Q: The target is an SMI1/KNR4 family protein from Bacillota: MTIVELEKELNKIGVPKELYSLMIGGFPNEKLCIVKEESWQVYYSERGHKSGLNVFDTEADACEFFLRKMKRYSTI

The starting binder is a nanobody: QLQLVESGGGLVQAGGSMRLSCAASRNIRLSLVGWHRQAPGKQRELVAKIVYDRTGYADSVKGRFTISRDNTKNTVYLQMNSLKVEDTAVYYCAALVLRTHRDYWGQGTQVTVSS

Predicted complex (target, then binder):
């Protein structure tokens, strides 16, 4: 799963965009974030403060983890 | 950590109305908040949910129940209209919190609809 595929799936299942940030820089507030630095990172951001940090070697593993976390916020 | 307290339950006549409240001890603006109910001998079922600006309802309550949120009071409401005997249940508030990815549940409030 790629970032592009992840975004499509999150939209398809109706997860509000306000809950997440995909590869957007800056200091997101109150969002689950996925970014690529040295490695793939998934974390909750409070104006850039990271909590619940998880690190992955691959895009696929990070995206699958992110989707598992966000599926529960589906509006179906 | 997060505490949820339901209130507003009780005895109501069929065809009547009732509003349940779910007061949260902390901000729940980005939480998925659901009202669930469990009737005697039945499995617990989700009846309504709200996440950010989006809502969802079980088919059995569409058009009769309305979920809403007041973020200034950290409170979620369930307005129940045109109540039926089959709506009799314990109603639970639950929140799925984005920061923790955990569910938090209230202790429930009894709703009894008499004919």
């Amino acid at each position: 799963m790629t970032i592009v595929e992840l975004e499509k799936e999150l939209n398809k299942i109706g997860v509000p965009k306000e809950l997440y940030s995909l590869m957007i820089g800056g200091f997101p507030n109150e969002k689950l974030c996925i970014v690529k630095e040295e490695s793939w990172q998934v974390y909750y951001s409070e104006r850039g403060h990271k909590s619940g940090l998880n690190v992955f070697d691959t895009e696929a593993d990070a995206c699958e983890f992110f989707l598992r976390k966000m599926k529960r916020y589906s509006t179906i | 950590q997060l505490q949820l307290v339901e209130s507003g339950g009780g005895l109501v006549q069929a065809g009547g109305s009732m509003r349940l409240s779910c007061a949260a001890s902390r901000n729940i603006r980005l939480s998925l908040v659901g009202w669930h109910r469990q009737a005697p001998g039945k499995q617990r079922e989700l009846v309504a949910k709200i996440v950010y600006d989006r809502t969802g309802y079980a088919d059995s309550v569409k058009g009769r129940f309305t979920i809403s949120r007041d973020n200034t009071k950290n409170t979620v409401y369930l307005q129940m209209n045109s109540l039926k005997v089959e709506d009799t249940a314990v109603y639970y508030c639950a929140a799925l919190v984005l920061r923790t990815h955990r569910d938090y549940w209230g202790q429930g409030t009894q709703v009894t609809v008499s004919s």

Where do they meet?

A: The structures and binding effects described here are all computed rather than measured. Numbering runs sequentially along each chain, not by an antibody scheme. The nanobody's CDR3 loop covers the target's hydrophobic L19, Y44, M70 and Y73, with CDR1 alongside, while CDR2 lies over target G14, P16, S74 and T75. The site's charged residues include E18, E30, E46, K69 and R72.

Q: Binder R99 rests against target Y44. Does the R99Y mutant gain or lose affinity?

A: It loses predicted affinity. Tyrosine still touches Y44, but binder H101 loses contact with target L32. Removing a positive charge near target E46 may be the cost.

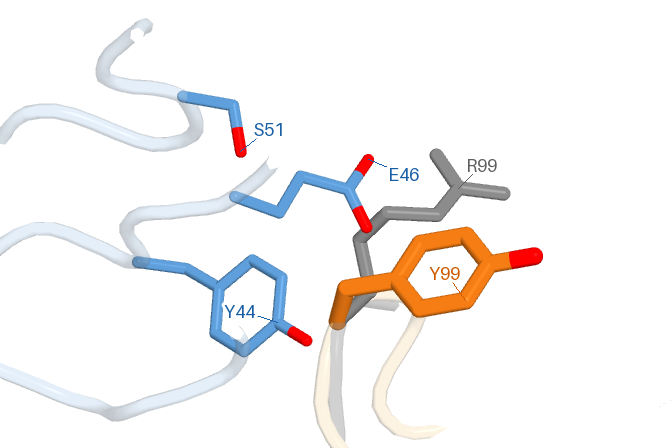
R99Y beside target Y44, E46 and S51, with the old side chain gray, the new one orange and target residues blue. Here and below, any dashes link polar atoms that lie close in one sampled model; a bond that most other predictions lack is treated as absent in the text.

Q: Binder K49 hydrogen-bonds to the target's S74 backbone, and L98 nestles among target L19, K31, Y44, M70 and Y73. What consequence does K49F+L98I have?

A: Predicted binding becomes much weaker. The S74 bond disappears, as does the bond from residue 98's backbone to Y73. Both losses could matter, and their effects cannot be separated.

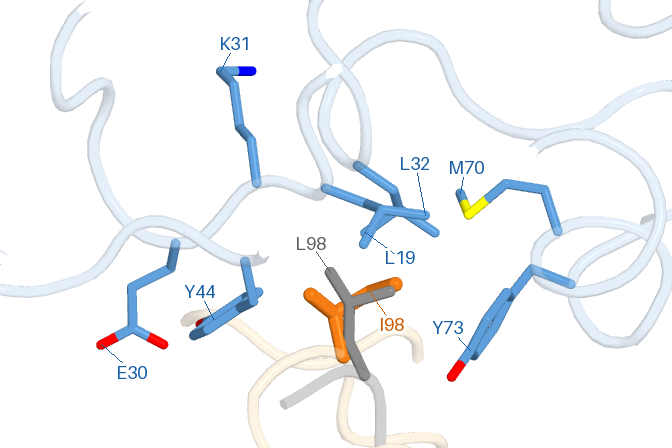
L98I among target L19, Y44, M70 and Y73.

Q: Binder R54 bonds to the target's G14 backbone. How does R54H+L98Y alter the interaction?

A: The modelled interaction is diminished. Y98 bonds to the backbones of target L19 and L32, but its own backbone bond to Y73 is missing, and H54 lacks the G14 bond. The new bonds apparently do not compensate.

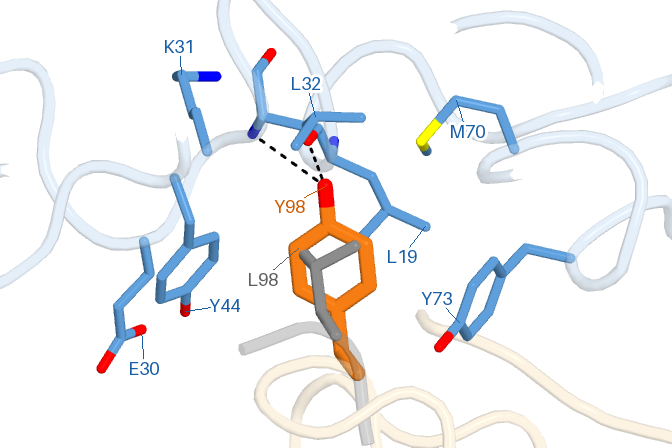
L98Y with target L19, L32, Y44 and Y73.

Q: How would R54K+L98K, at those same positions, change engagement?

A: It greatly weakens predicted engagement. K98 reaches the target's E30 backbone but leaves M70, and the binder's bonds to G14 and Y73 go. A charge probably suits this hydrophobic patch poorly.

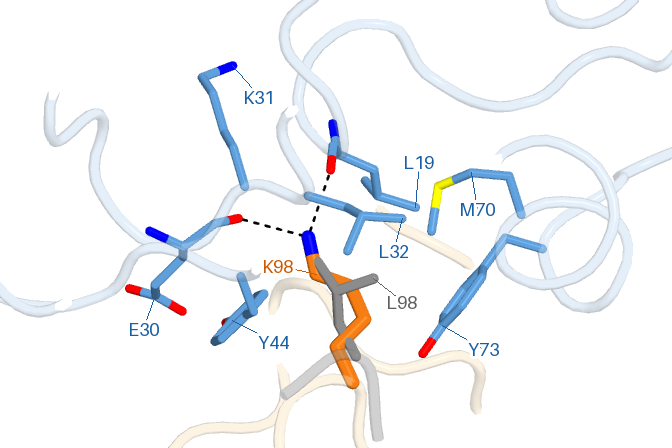
L98K with target L19, E30, M70 and Y73.

Q: The binder's own L32 touches target Y73, and its R99 touches Y44. Does L32Y+R99L gain or lose affinity?

A: It is predicted to lose a great deal. Both contacts persist, but binder L98 parts from target L19 and M70. Extra bulk at 32 may disturb that seating, and the charge at 99 is also gone.

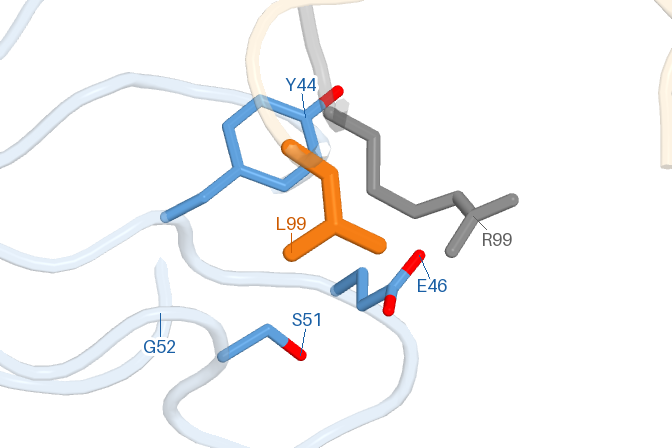
R99L near target Y44, E46 and S51.

Q: What does R99K alone do to binding at that Y44 contact?

A: Predicted binding becomes stronger, and this mutant replaces the starting design as the current lead. Lysine keeps Y44 and adds a salt bridge to target E46, the likely source of the gain.

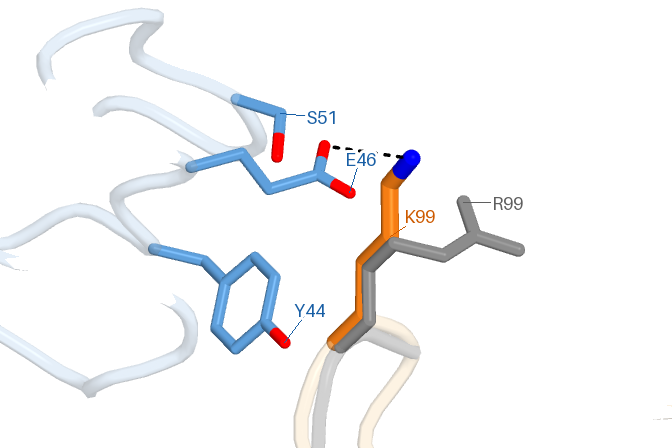
R99K near target Y44, E46 and S51.

Q: Binder H101 touches target L32 and K69, while R102 has no lasting partner. How does adding H101Q+R102E alter the interaction?

A: The computed interaction is essentially unaltered, so neither mutation is kept. Q101 retains K69 and trades L32 for a backbone bond to target R72, perhaps an even exchange. E102 stays unengaged.

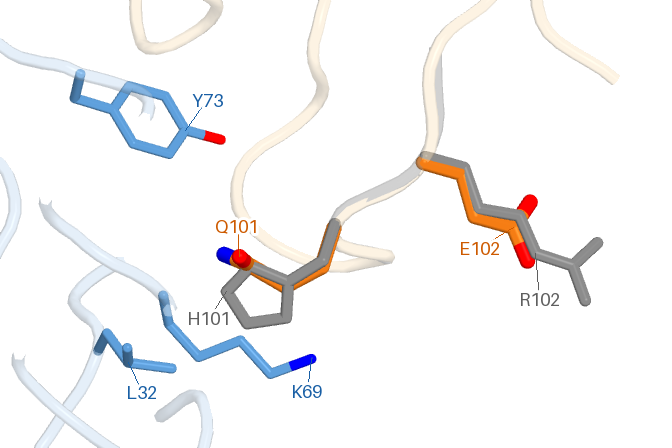
H101Q+R102E with target L32, K69 and Y73.

Q: How would L32A+H101Q, at the binder's contacts with target Y73 and K69, change engagement?

A: It strengthens predicted engagement, and both mutations join R99K in the current lead. Those contacts remain, binder V51 reaches target Y73 and T75, and K49 bonds to the target's R72 backbone. A smaller residue at 32 may allow closer seating, though no mutant isolates it.

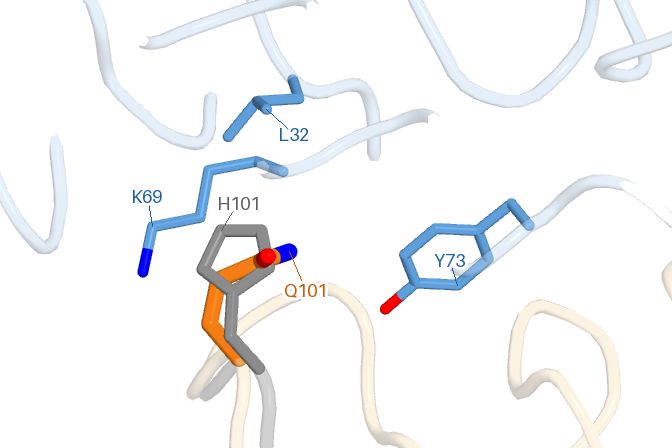
H101Q beside target L32, K69 and Y73.

Q: Binder L30 lies against target L19 and E30, and L98 occupies the hydrophobic patch. Does L30N+L98Y gain or lose affinity?

A: Predicted affinity falls sharply. N30 hydrogen-bonds to E30, and Y98 to the target's L19 and L32 backbones, so the contacts do not explain the drop. Burying polar groups may cost more than these bonds return.

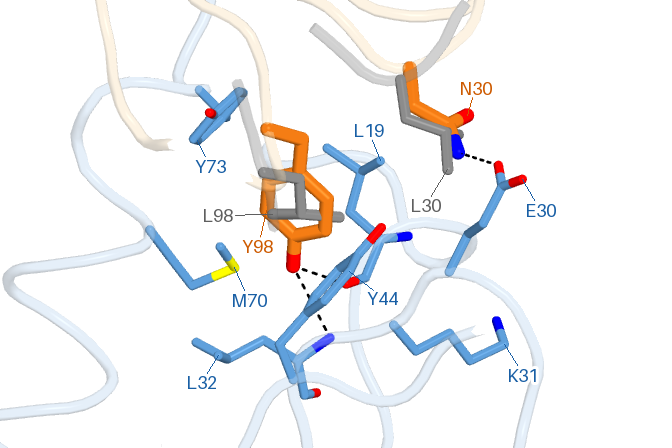
L30N+L98Y among target L19, E30, L32 and Y73.

Q: Binder L96 leans on target R72 and Y73. What consequence does L96G have?

A: Binding is expected to weaken. Glycine makes a backbone bond to Y73, but that probably cannot replace leucine's nonpolar surface.

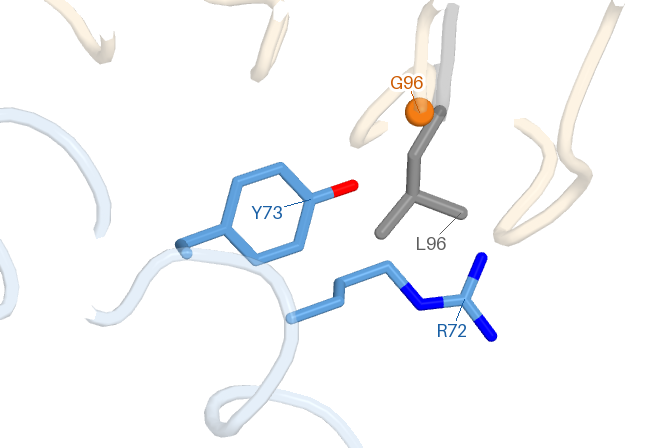
L96G beside target R72 and Y73.

Q: Binder K49 now bonds to the target's R72 and S74 backbones, while G56 grazes T75. How does K49L+G56H alter the interaction?

A: The modelled interaction is greatly diminished. Leucine cannot make those bonds, H56 presses against target P16 and T75, and the binder shifts, pulling L30 off the target. Either lost anchoring or added bulk could drive the shift.

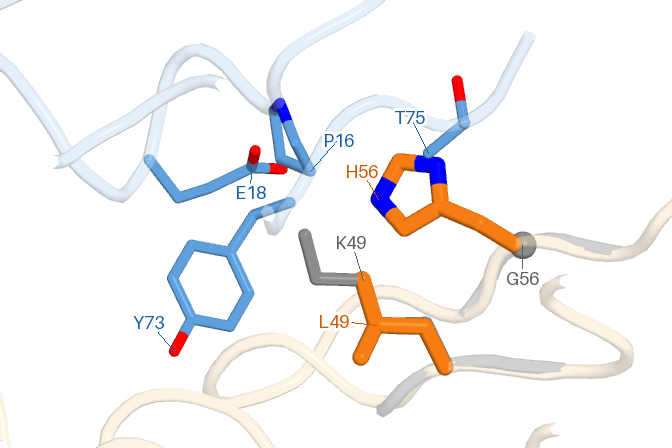
K49L+G56H near target P16, Y73 and T75, with the old binder laid onto the new pose.

Q: Binder Y52 covers target P16 and E18. How would Y52T change engagement?

A: Predicted engagement is about the same, and the current lead stands. Threonine keeps both contacts, and binder R29 gains a salt bridge to E18. The aromatic ring seems dispensable.

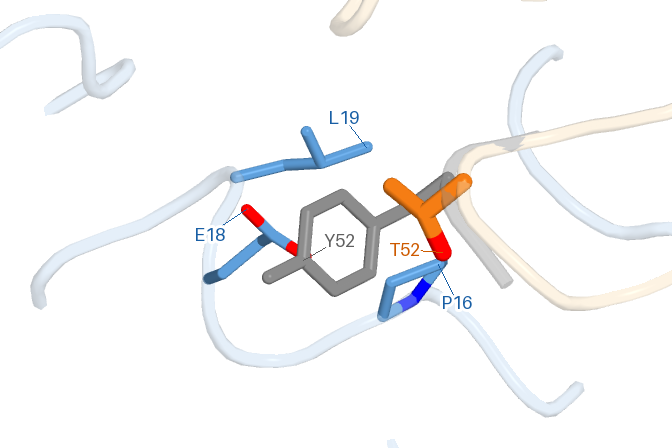
Y52T beside target P16, E18 and L19.

Q: Binder L30 touches target L19 and E30, and K99 pairs with E46. Does L30I+K99R gain or lose affinity?

A: It loses much of its predicted affinity. R99 keeps the salt bridge, but I30 has no stable contact, and hydrogen bonds to target G14, R72 and Y73 are lost elsewhere. Isoleucine's branching may fit poorly, though this mutant also reverses the favorable R99K.

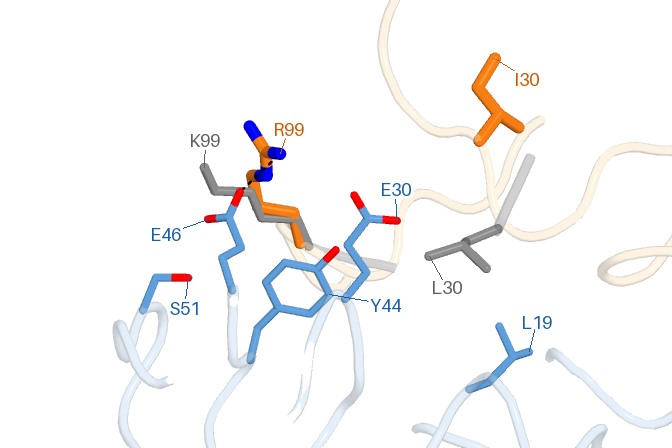
L30I+K99R with target L19, E30, Y44 and E46.

Q: With binder G56 near target T75 and Q101 against K69, what does G56T+Q101Y do to binding?

A: Computed binding becomes weaker. T56 meets T75, and Y101 adds target L32 and G52, but binder V97 loses its backbone bond to Y73. That bond may matter more than the added surface.

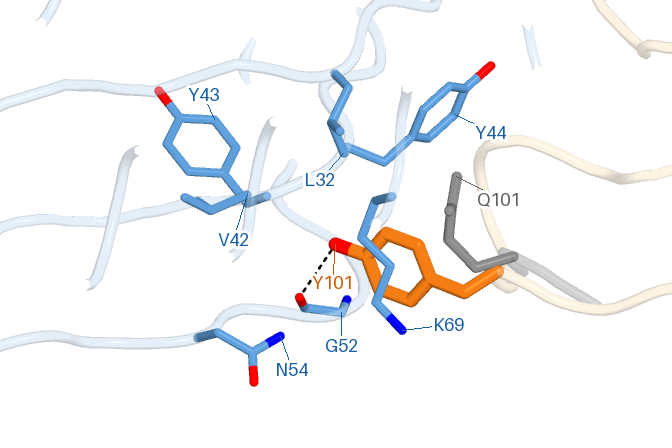
Q101Y with target L32, Y44, G52 and K69.

Q: Binder A32 touches target Y73, and G56 skims T75. How does A32P+G56Y alter the interaction?

A: It is sharply diminished in the prediction. Y56 gains no real grip, the binder's K49 and V97 lose their bonds to target R72 and Y73, and L98 leaves M70. Proline may distort the backbone, although tyrosine could contribute.

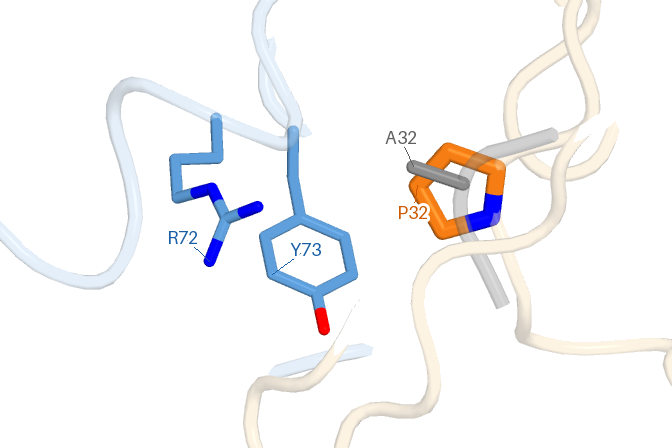
A32P beside target R72 and Y73.

Q: Binder Y52 sits on target P16 and E18, and D103 pairs with R72. How would Y52R+D103E change engagement?

A: It strengthens modelled engagement, and both mutations enter the current lead. R52 forms a salt bridge with E18 while touching target P16 and L19, and E103 keeps the R72 bridge. The new charge pair is a plausible reason, but neither mutation is tested alone.

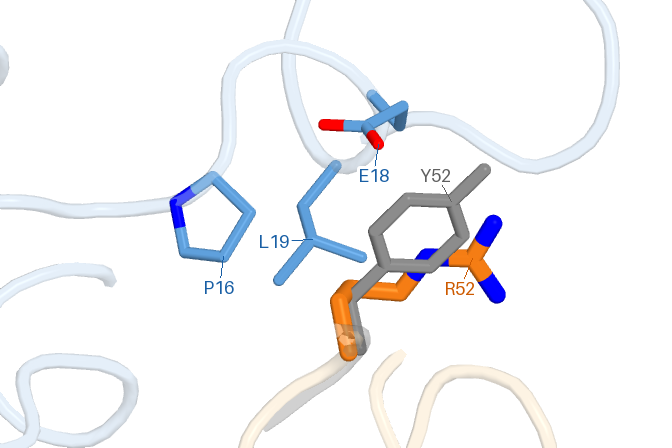
Y52R beside target P16, E18 and L19.

Q: Binder L30 still contacts target L19 and E30. Does L30G gain or lose affinity?

A: It loses predicted affinity. Glycine only brushes target L19 and Y73, and binder Q101 loses a hydrogen bond to Y73. The leucine side chain appears to help seat the binder.

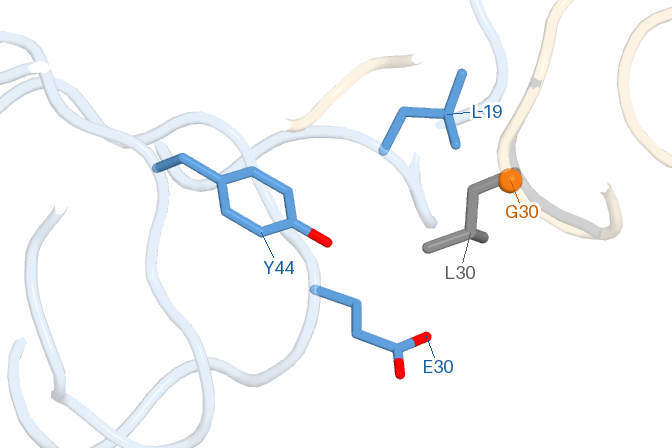
L30G near target L19, E30 and Y44.

Q: Binder R54 touches target G14 and P16. What consequence does R54H have by itself?

A: Essentially none is predicted, so R54 stays. Histidine keeps both contacts and the G14 backbone bond. This hints that L98Y caused the loss in R54H+L98Y, although the surrounding sequence differs.

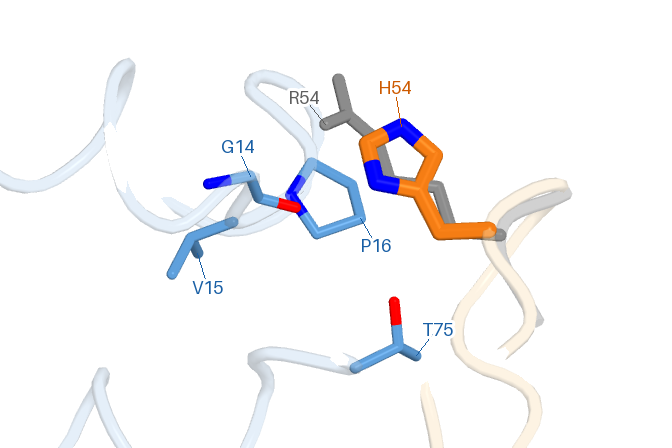
R54H beside target G14, V15, P16 and T75.

Q: Binder G56 lies at the edge of target T75, and K99 meets Y44 and E46. How does G56Y+K99P alter the interaction?

A: The predicted interaction is greatly diminished. Y56 contacts T75 and P99 keeps Y44, but the E46 bridge goes, and binder K49 loses R72 and T75. Lost charge, a constrained loop and crowding near K49 could each contribute.

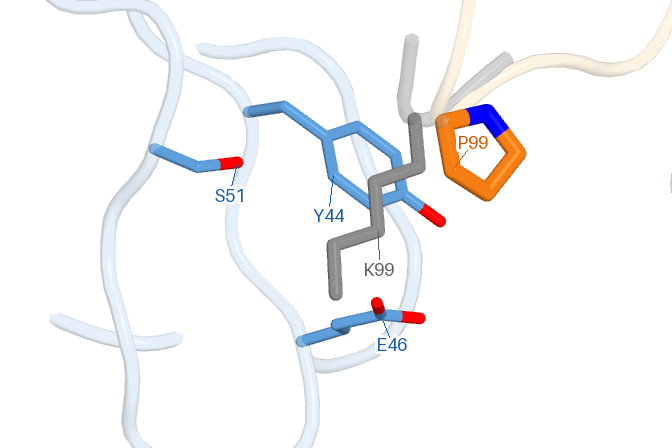
K99P near target Y44, E46 and S51.

Q: Which design comes out best overall?

A: The one carrying L32A+Y52R+R99K+H101Q+D103E, which has a confidently modelled interface and is predicted to bind far better than the start. Its sequence is: QLQLVESGGGLVQAGGSMRLSCAASRNIRLSAVGWHRQAPGKQRELVAKIVRDRTGYADSVKGRFTISRDNTKNTVYLQMNSLKVEDTAVYYCAALVLKTQREYWGQGTQVTVSS

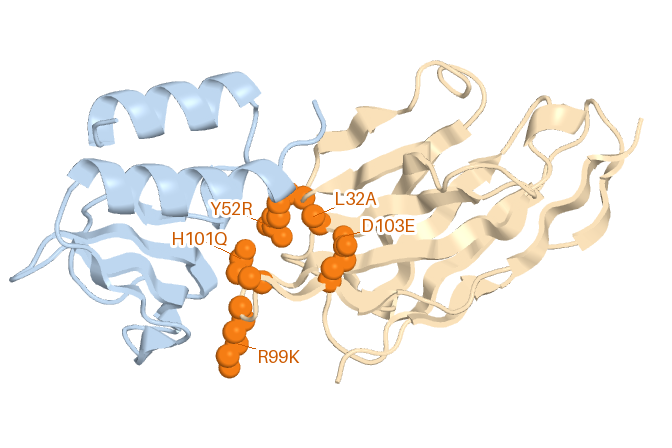
The whole final complex, with the target pale blue, the binder pale orange and side chains that differ from the start as orange spheres.

Q: What does this target want from a binder?

A: The predictions favor leucines at binder positions 30, 96 and 98, together covering target L19, Y44, M70 and Y73, with the CDR3 backbone bonded to Y73. Around that core, they favor lysine at 49 for bonding to the target backbone and lysine at 99 for target E46. The best design also pairs binder R52 with target E18 and binder E103 with target R72, and has a small alanine at 32 and glutamine at 101, though these changes arrive in pairs. Position 54 accepts arginine or histidine.

They disfavor stripping the side chain from 30 or 96, or the positive charge from 99. Mutants with replacements at 98, hydrophobic residues at 49, anything larger than glycine at 56, or proline at 32 or 99 also fare poorly, though always alongside a second mutation. Extra contacts alone are no guarantee of better predicted binding.